Designing a minibinder for a Sphingomonas antitoxin domain protein

The target, an antitoxin Xre/MbcA/ParS-like toxin-binding domain-containing protein from Sphingomonas: MTSSLIDQIENFLGQHSMSPITFGRKALGDPHFVRDLRGGRDVRLSTVERVKEFMEGYRADQPPFVKQPRRHRRTAPGMATA

The starting design, an 80-residue minibinder: MSEAQLREEAEDFIEVMRDWRRENGLSSDLEADFRSAKYSARTRREMYLAAAAQLMGPGTFSEATRERIVDAAIRILASR

A model of the two together, with the target as the first chain:
Amino acid sequence: MTSSLIDQIENFLGQHSMSPITFGRKALGDPHFVRDLRGGRDVRLSTVERVKEFMEGYRADQPPFVKQPRRHRRTAPGMATA
Amino acid sequence: MSEAQLREEAEDFIEVMRDWRRENGLSSDLEADFRSAKYSARTRREMYLAAAAQLMGPGTFSEATRERIVDAAIRILASR
């Protein structure tokens, strides 16, 4: 069964600790997109494709500079790193 | 969440708050709220927390993370 677009987005938000507001701005320039989609907004196929391409191409492999290099596979939100 | 992510989220929240204010016929000059004695700092924080909960919805963020974003937004606005 293919997950719906909103399910895919919700998983992405949790995975990357990103708000719906910032997601909408980054993917489409529309900070209300996710809220509207949750509310049942119809979405053009071209918009679906743009959003999927954003998620597929998104890279969170360049963390902000810190004194220790962070390893994304071993670092979870809230991990205490000295 | 990194400091850079936190600031990015806070700035995005601020801009949506401005949009929400404009849509409701209110001033989008959020910085003026911090110059006015109309609300206590506690009341203003509670207003911003309620807005964040509504605009972000339940979902991928904990209450603690939403509070961090709101507190960062307040610091940004108060510094302008």

The site centres on the target's S17, M18 and S19 loop and the following helix, which bears P20, I21, T22, R25 and K26; R38 lies nearby. The binder meets it with its first helix, its third helix and the loop after that. All structures and binding changes here are computational predictions, not observations. Substitutions always refer to the binder, and each variant is made from and compared with the running best, initially the starting design.

Would the binder bind better or worse after E8K/D12K/F61L? In its first helix, E8 forms salt bridges with target R25 and K26, and D12 pairs with R25 and hydrogen-bonds to T22. Loop residue F61 rests on target S17, M18 and S19.

Prediction: Far worse, with no reliable binding pose. Two lysines facing a positive patch probably turn attraction into repulsion, though the three substitutions are not separated here.

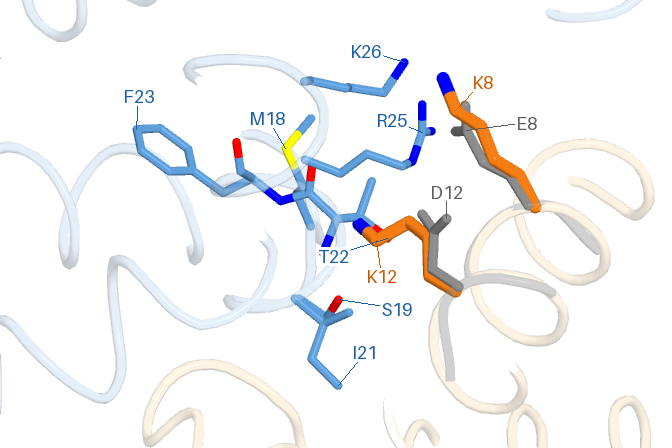
E8K and D12K laid onto the earlier pose near target T22, R25 and K26, with old side chains gray, new ones orange and target residues blue. Here and below, any dashes link polar atoms that lie close in one sampled model; the text goes by what most predictions agree on, which may be fewer bonds.

Would you expect E9D to destabilise the complex? E9, in the binder's first helix, lies against target S19 and T22, hydrogen-bonding to both and to the S19 backbone.

Prediction: Yes, the complex is likely destabilised. D9 keeps the bond to T22 and still touches S19, but loses its hydrogen bonds there. Binder F13 and T60 gain contacts with target I21 and E10, respectively. The charge is unchanged, so the shorter reach is the likely problem.

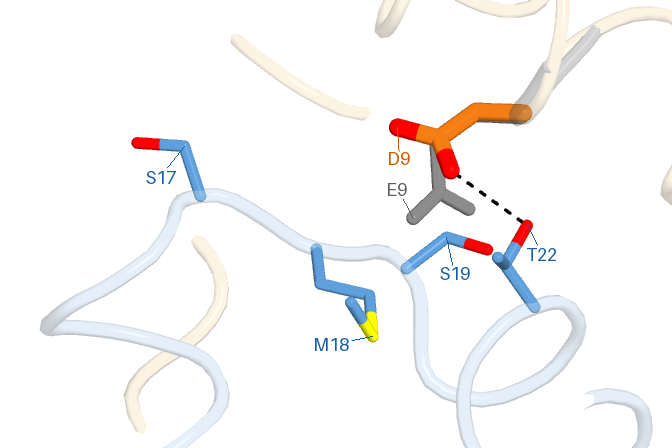
E9D beside target S19 and T22, with the old binder laid onto the new pose.

Does A37P/M56Y/F61L damage binding? Binder A37 is a loop residue with no lasting target contact. M56, in the third helix, packs against target P20 and I21 and bonds to R38 through its backbone, while F61 covers target S17 to S19.

Prediction: It doesn't; modelled binding improves, and this becomes the running best. Y56 keeps the methionine's contacts and adds S19, L61 touches S17 and S19, and P37 stays off the target. The ring may cover the P20 and I21 surface more fully, but this variant cannot apportion the credit.

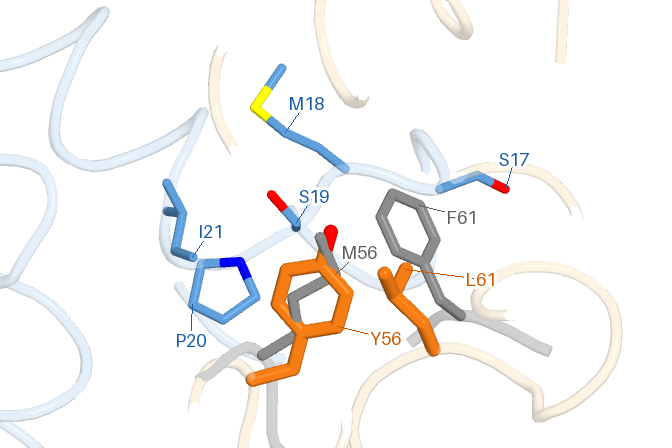
M56Y and F61L against target S17 to I21.

Does V16A reduce the binder's affinity? V16, in the first helix, touches target I21 and P31 in the running best.

Prediction: No, it raises the computed affinity, and V16A is carried forward. A16 touches only I21, while binder E9 and L61 both gain contact with target M18. A smaller side chain may let the binder settle more closely against the target's loop.

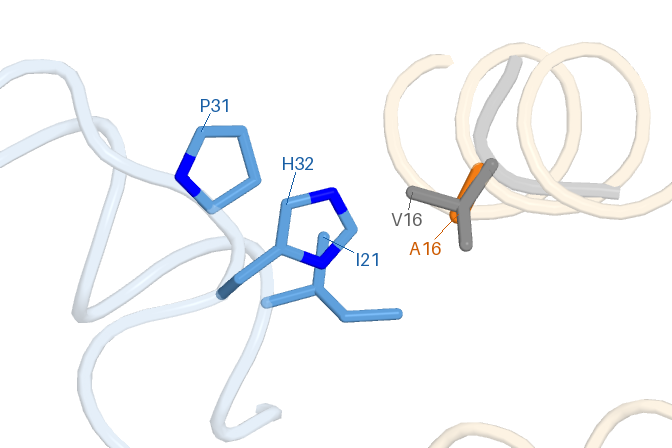
V16A near target I21, P31 and H32.

Should I prioritize E9Q when choosing which binders to make? Binder E9 now touches target M18 as well as hydrogen-bonding to S19 and T22.

Prediction: No particular reason; expected binding is about the same, and E9 stays. The pose shifts, and Q9 bonds to S19 and the backbone of S17 and S19 but leaves T22. Binder Q5 loses its bonds to the backbone of target H16 and S17. Taken with E9D, this suggests that length and hydrogen bonding matter more here than charge.

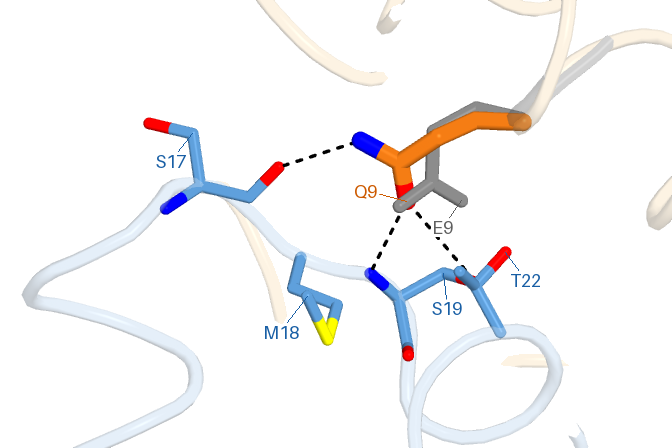
E9Q near target S17, M18, S19 and T22, with the old binder laid onto the new pose.

Would the binder hold the target more or less tightly after D12Y? Binder D12 nestles against target T22 and R25, with a hydrogen bond to the first and a salt bridge to the second.

Prediction: Much less tightly, apparently, and no dependable pose emerges. Tyrosine removes the charge that pairs with R25, and its ring may also crowd the site.

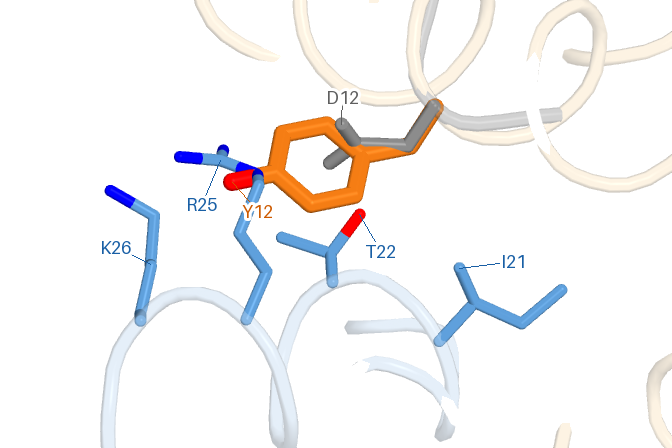
D12Y laid onto the earlier pose near target I21, T22 and R25.

Is D12S likely to destabilise the complex? It puts a small, neutral side chain in place of the binder aspartate that engages target T22 and R25.

Prediction: Yes, the modelled complex is greatly destabilised. S12 hydrogen-bonds to both residues, but the salt bridge and close packing are gone. Serine adds no bulk, so the missing charge is the likelier cause.

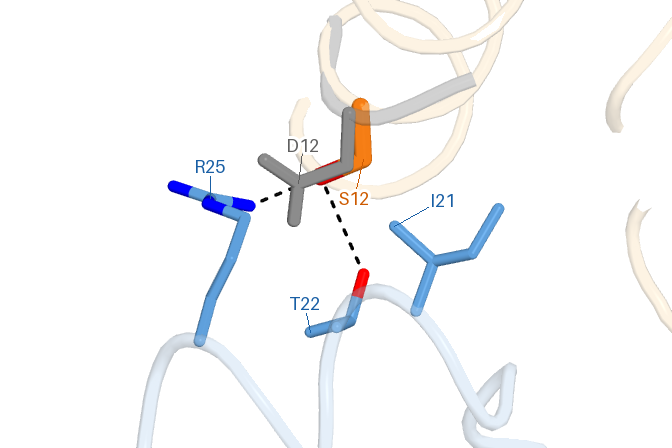
D12S beside target I21, T22 and R25.

Does S2E harm binding? S2, at the binder's N-terminus, makes no sustained contact with the target.

Prediction: It doesn't; computed binding is about level, and S2 is kept. E2 finds no steady partner either, which suggests that extra negative charge does little without one.

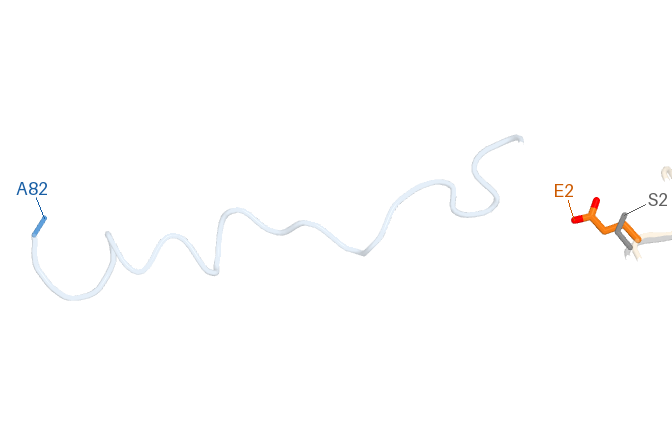
S2E with target A82.

Does D12M lower affinity? Here a flexible, nonpolar side chain replaces the binder's partner for target T22 and R25.

Prediction: Yes, expected affinity drops sharply, and the pose is uncertain. Aromatic, small polar and flexible nonpolar replacements all fare badly, pointing to a need for the carboxylate.

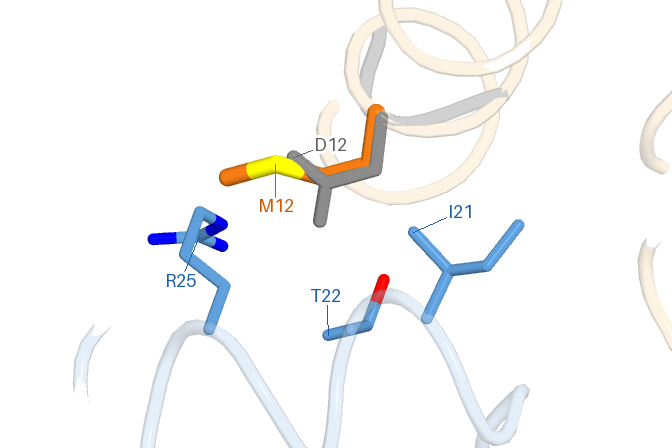
D12M laid onto the earlier pose near target I21, T22 and R25.

Should I prioritize L61F? It restores the binder's original loop residue where L61 now lies against target S17, M18 and S19.

Prediction: No, deprioritize it; modelled binding falls. F61 touches the same three residues, so the contacts do not explain the difference. The reversal does suggest that leucine contributed to the gain from A37P/M56Y/F61L.

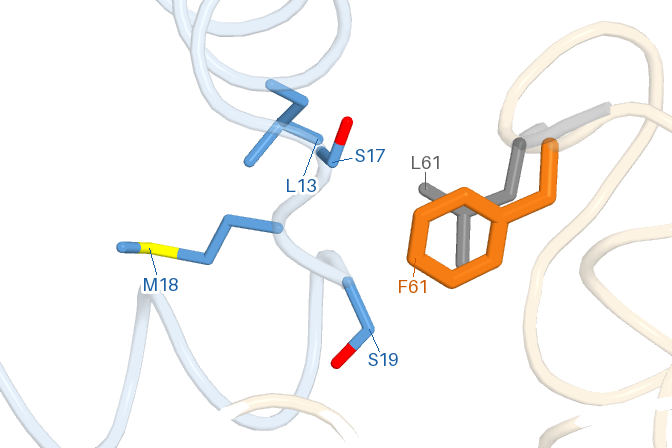
L61F near target L13, S17, M18 and S19.

Would the binder do better or worse with F34A? F34 sits in its second helix and has no persistent contact with the target.

Prediction: Better, and F34A joins the running best. A34 has no steady target contact either. An adjustment in the binder's own helix packing is possible, but the interface offers no explanation.

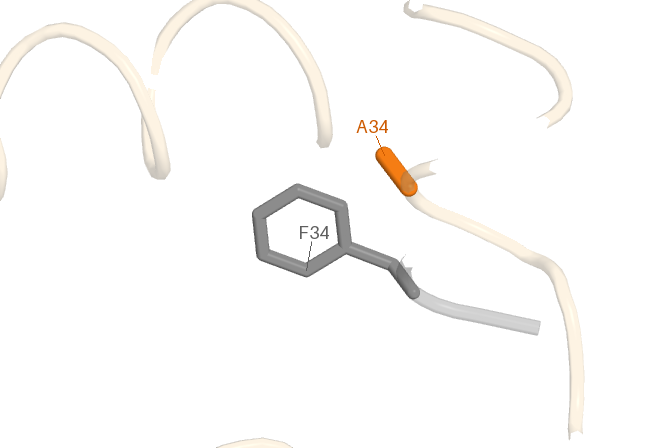
F34A, with no target residue close enough to be drawn.

Would you expect G57Y to destabilise the complex? G57, just after the binder's third helix, only grazes target R38.

Prediction: Yes, probably by a large margin, and no convincing pose is found. Glycine allows backbone turns that other residues resist, so tyrosine may distort the loop or collide with R38.

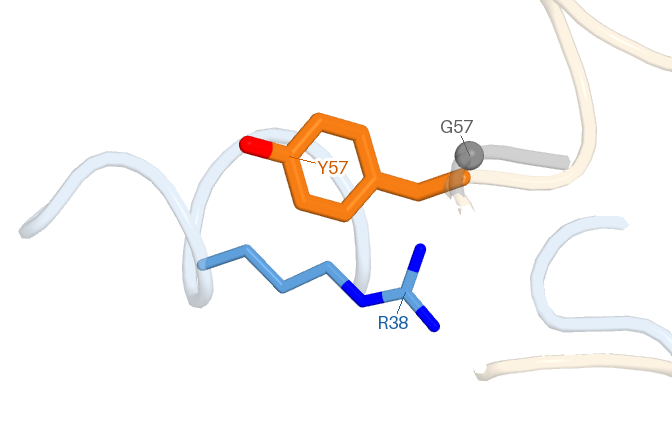
G57Y laid onto the earlier pose beside target R38.

Does E8K/E9H/D12F damage binding? These three binder acids supply the salt bridges to target R25 and K26 and the hydrogen bonds to S19 and T22.

Prediction: It does; computed binding suffers heavily, with no trustworthy pose. Losing the acidic face is the likely cause. Given the other D12 variants, D12F alone might suffice, so little can be concluded about H9.

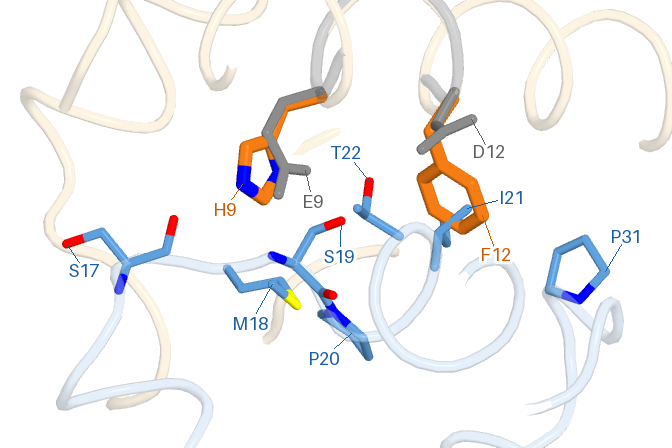
E9H and D12F laid onto the earlier pose near target S17 to T22 and P31.

Does S2F/E9G/L55F reduce affinity? Binder S2 is clear of the target, E9 bonds to target S19 and T22, and L55, in the third helix, just brushes target I21.

Prediction: Yes, expected affinity falls steeply, and the binder has no reliable placement. Glycine removes E9's side-chain bonds and may loosen the helix, but either phenylalanine could also contribute.

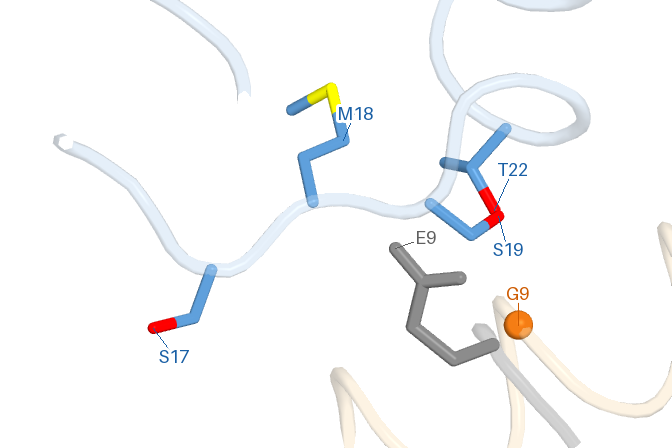
E9G near target S17, M18, S19 and T22.

Should I prioritize E8F? Binder E8 bridges to the positive side chains of target R25 and K26.

Prediction: No; modelled binding falls a long way, and no pose can be trusted. Although an aromatic ring can stack against arginine, it apparently cannot stand in for these salt bridges.

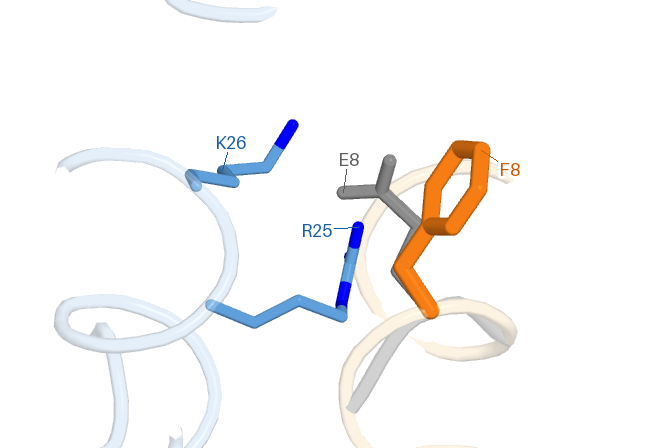
E8F laid onto the earlier pose beside target R25 and K26.

Would binding be better or worse after E8A? A methyl group replaces the binder glutamate that reaches target R25 and K26.

Prediction: Far worse, again without a credible pose. Alanine is small and suits a helix, so lost charge pairing, rather than bulk, best explains both single substitutions here.

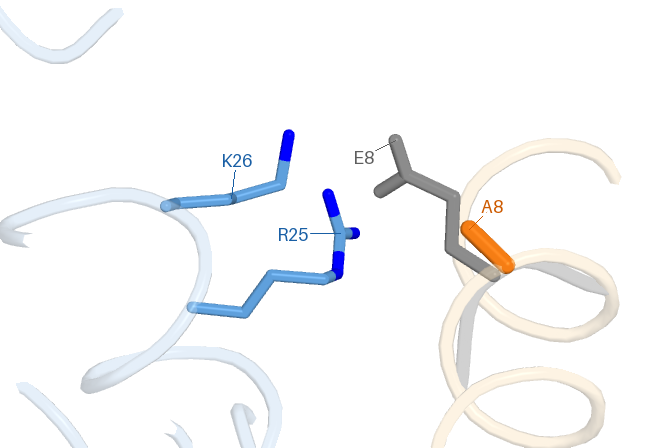
E8A laid onto the earlier pose beside target R25 and K26.

The overall best carries V16A/F34A/A37P/M56Y/F61L and is predicted to bind far better than the starting design, with a confidently modelled interface: MSEAQLREEAEDFIEAMRDWRRENGLSSDLEADARSPKYSARTRREMYLAAAAQLYGPGTLSEATRERIVDAAIRILASR

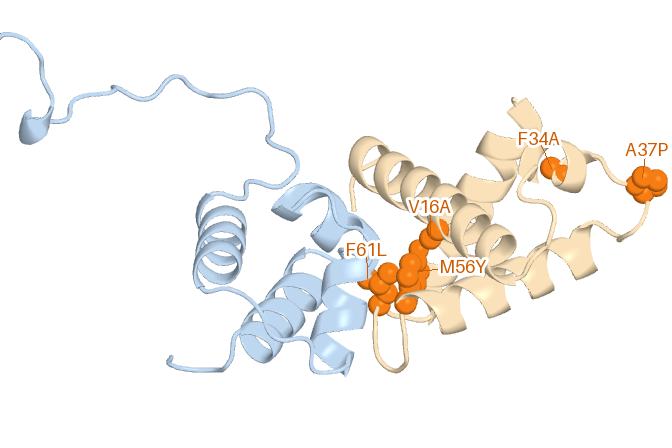
The final complex, with the target pale blue, the binder pale orange and side chains that differ from the start as orange spheres.

What does this target want from a binder? The predictions favor an acidic first helix, with E8 facing target R25 and K26 and D12 engaging R25 and T22. Position 9 suits a long hydrogen-bonding side chain, glutamate or glutamine, that reaches target S19. In the final model, binder Q5 also bonds to the backbone of target H16 and S17, and binder T60 touches target P20 and bonds to R38.

Around this polar core, they favor alanine over valine at 16, against target I21, and leucine over phenylalanine at 61, against the target's loop. Y56 covers target S19 to I21, though its own contribution is never isolated, and alanine is preferred at 34 for no evident interface reason. The changes they argue against are removing the charge at 8 or 12, shortening the side chain at 9, and putting a bulky residue in place of G57.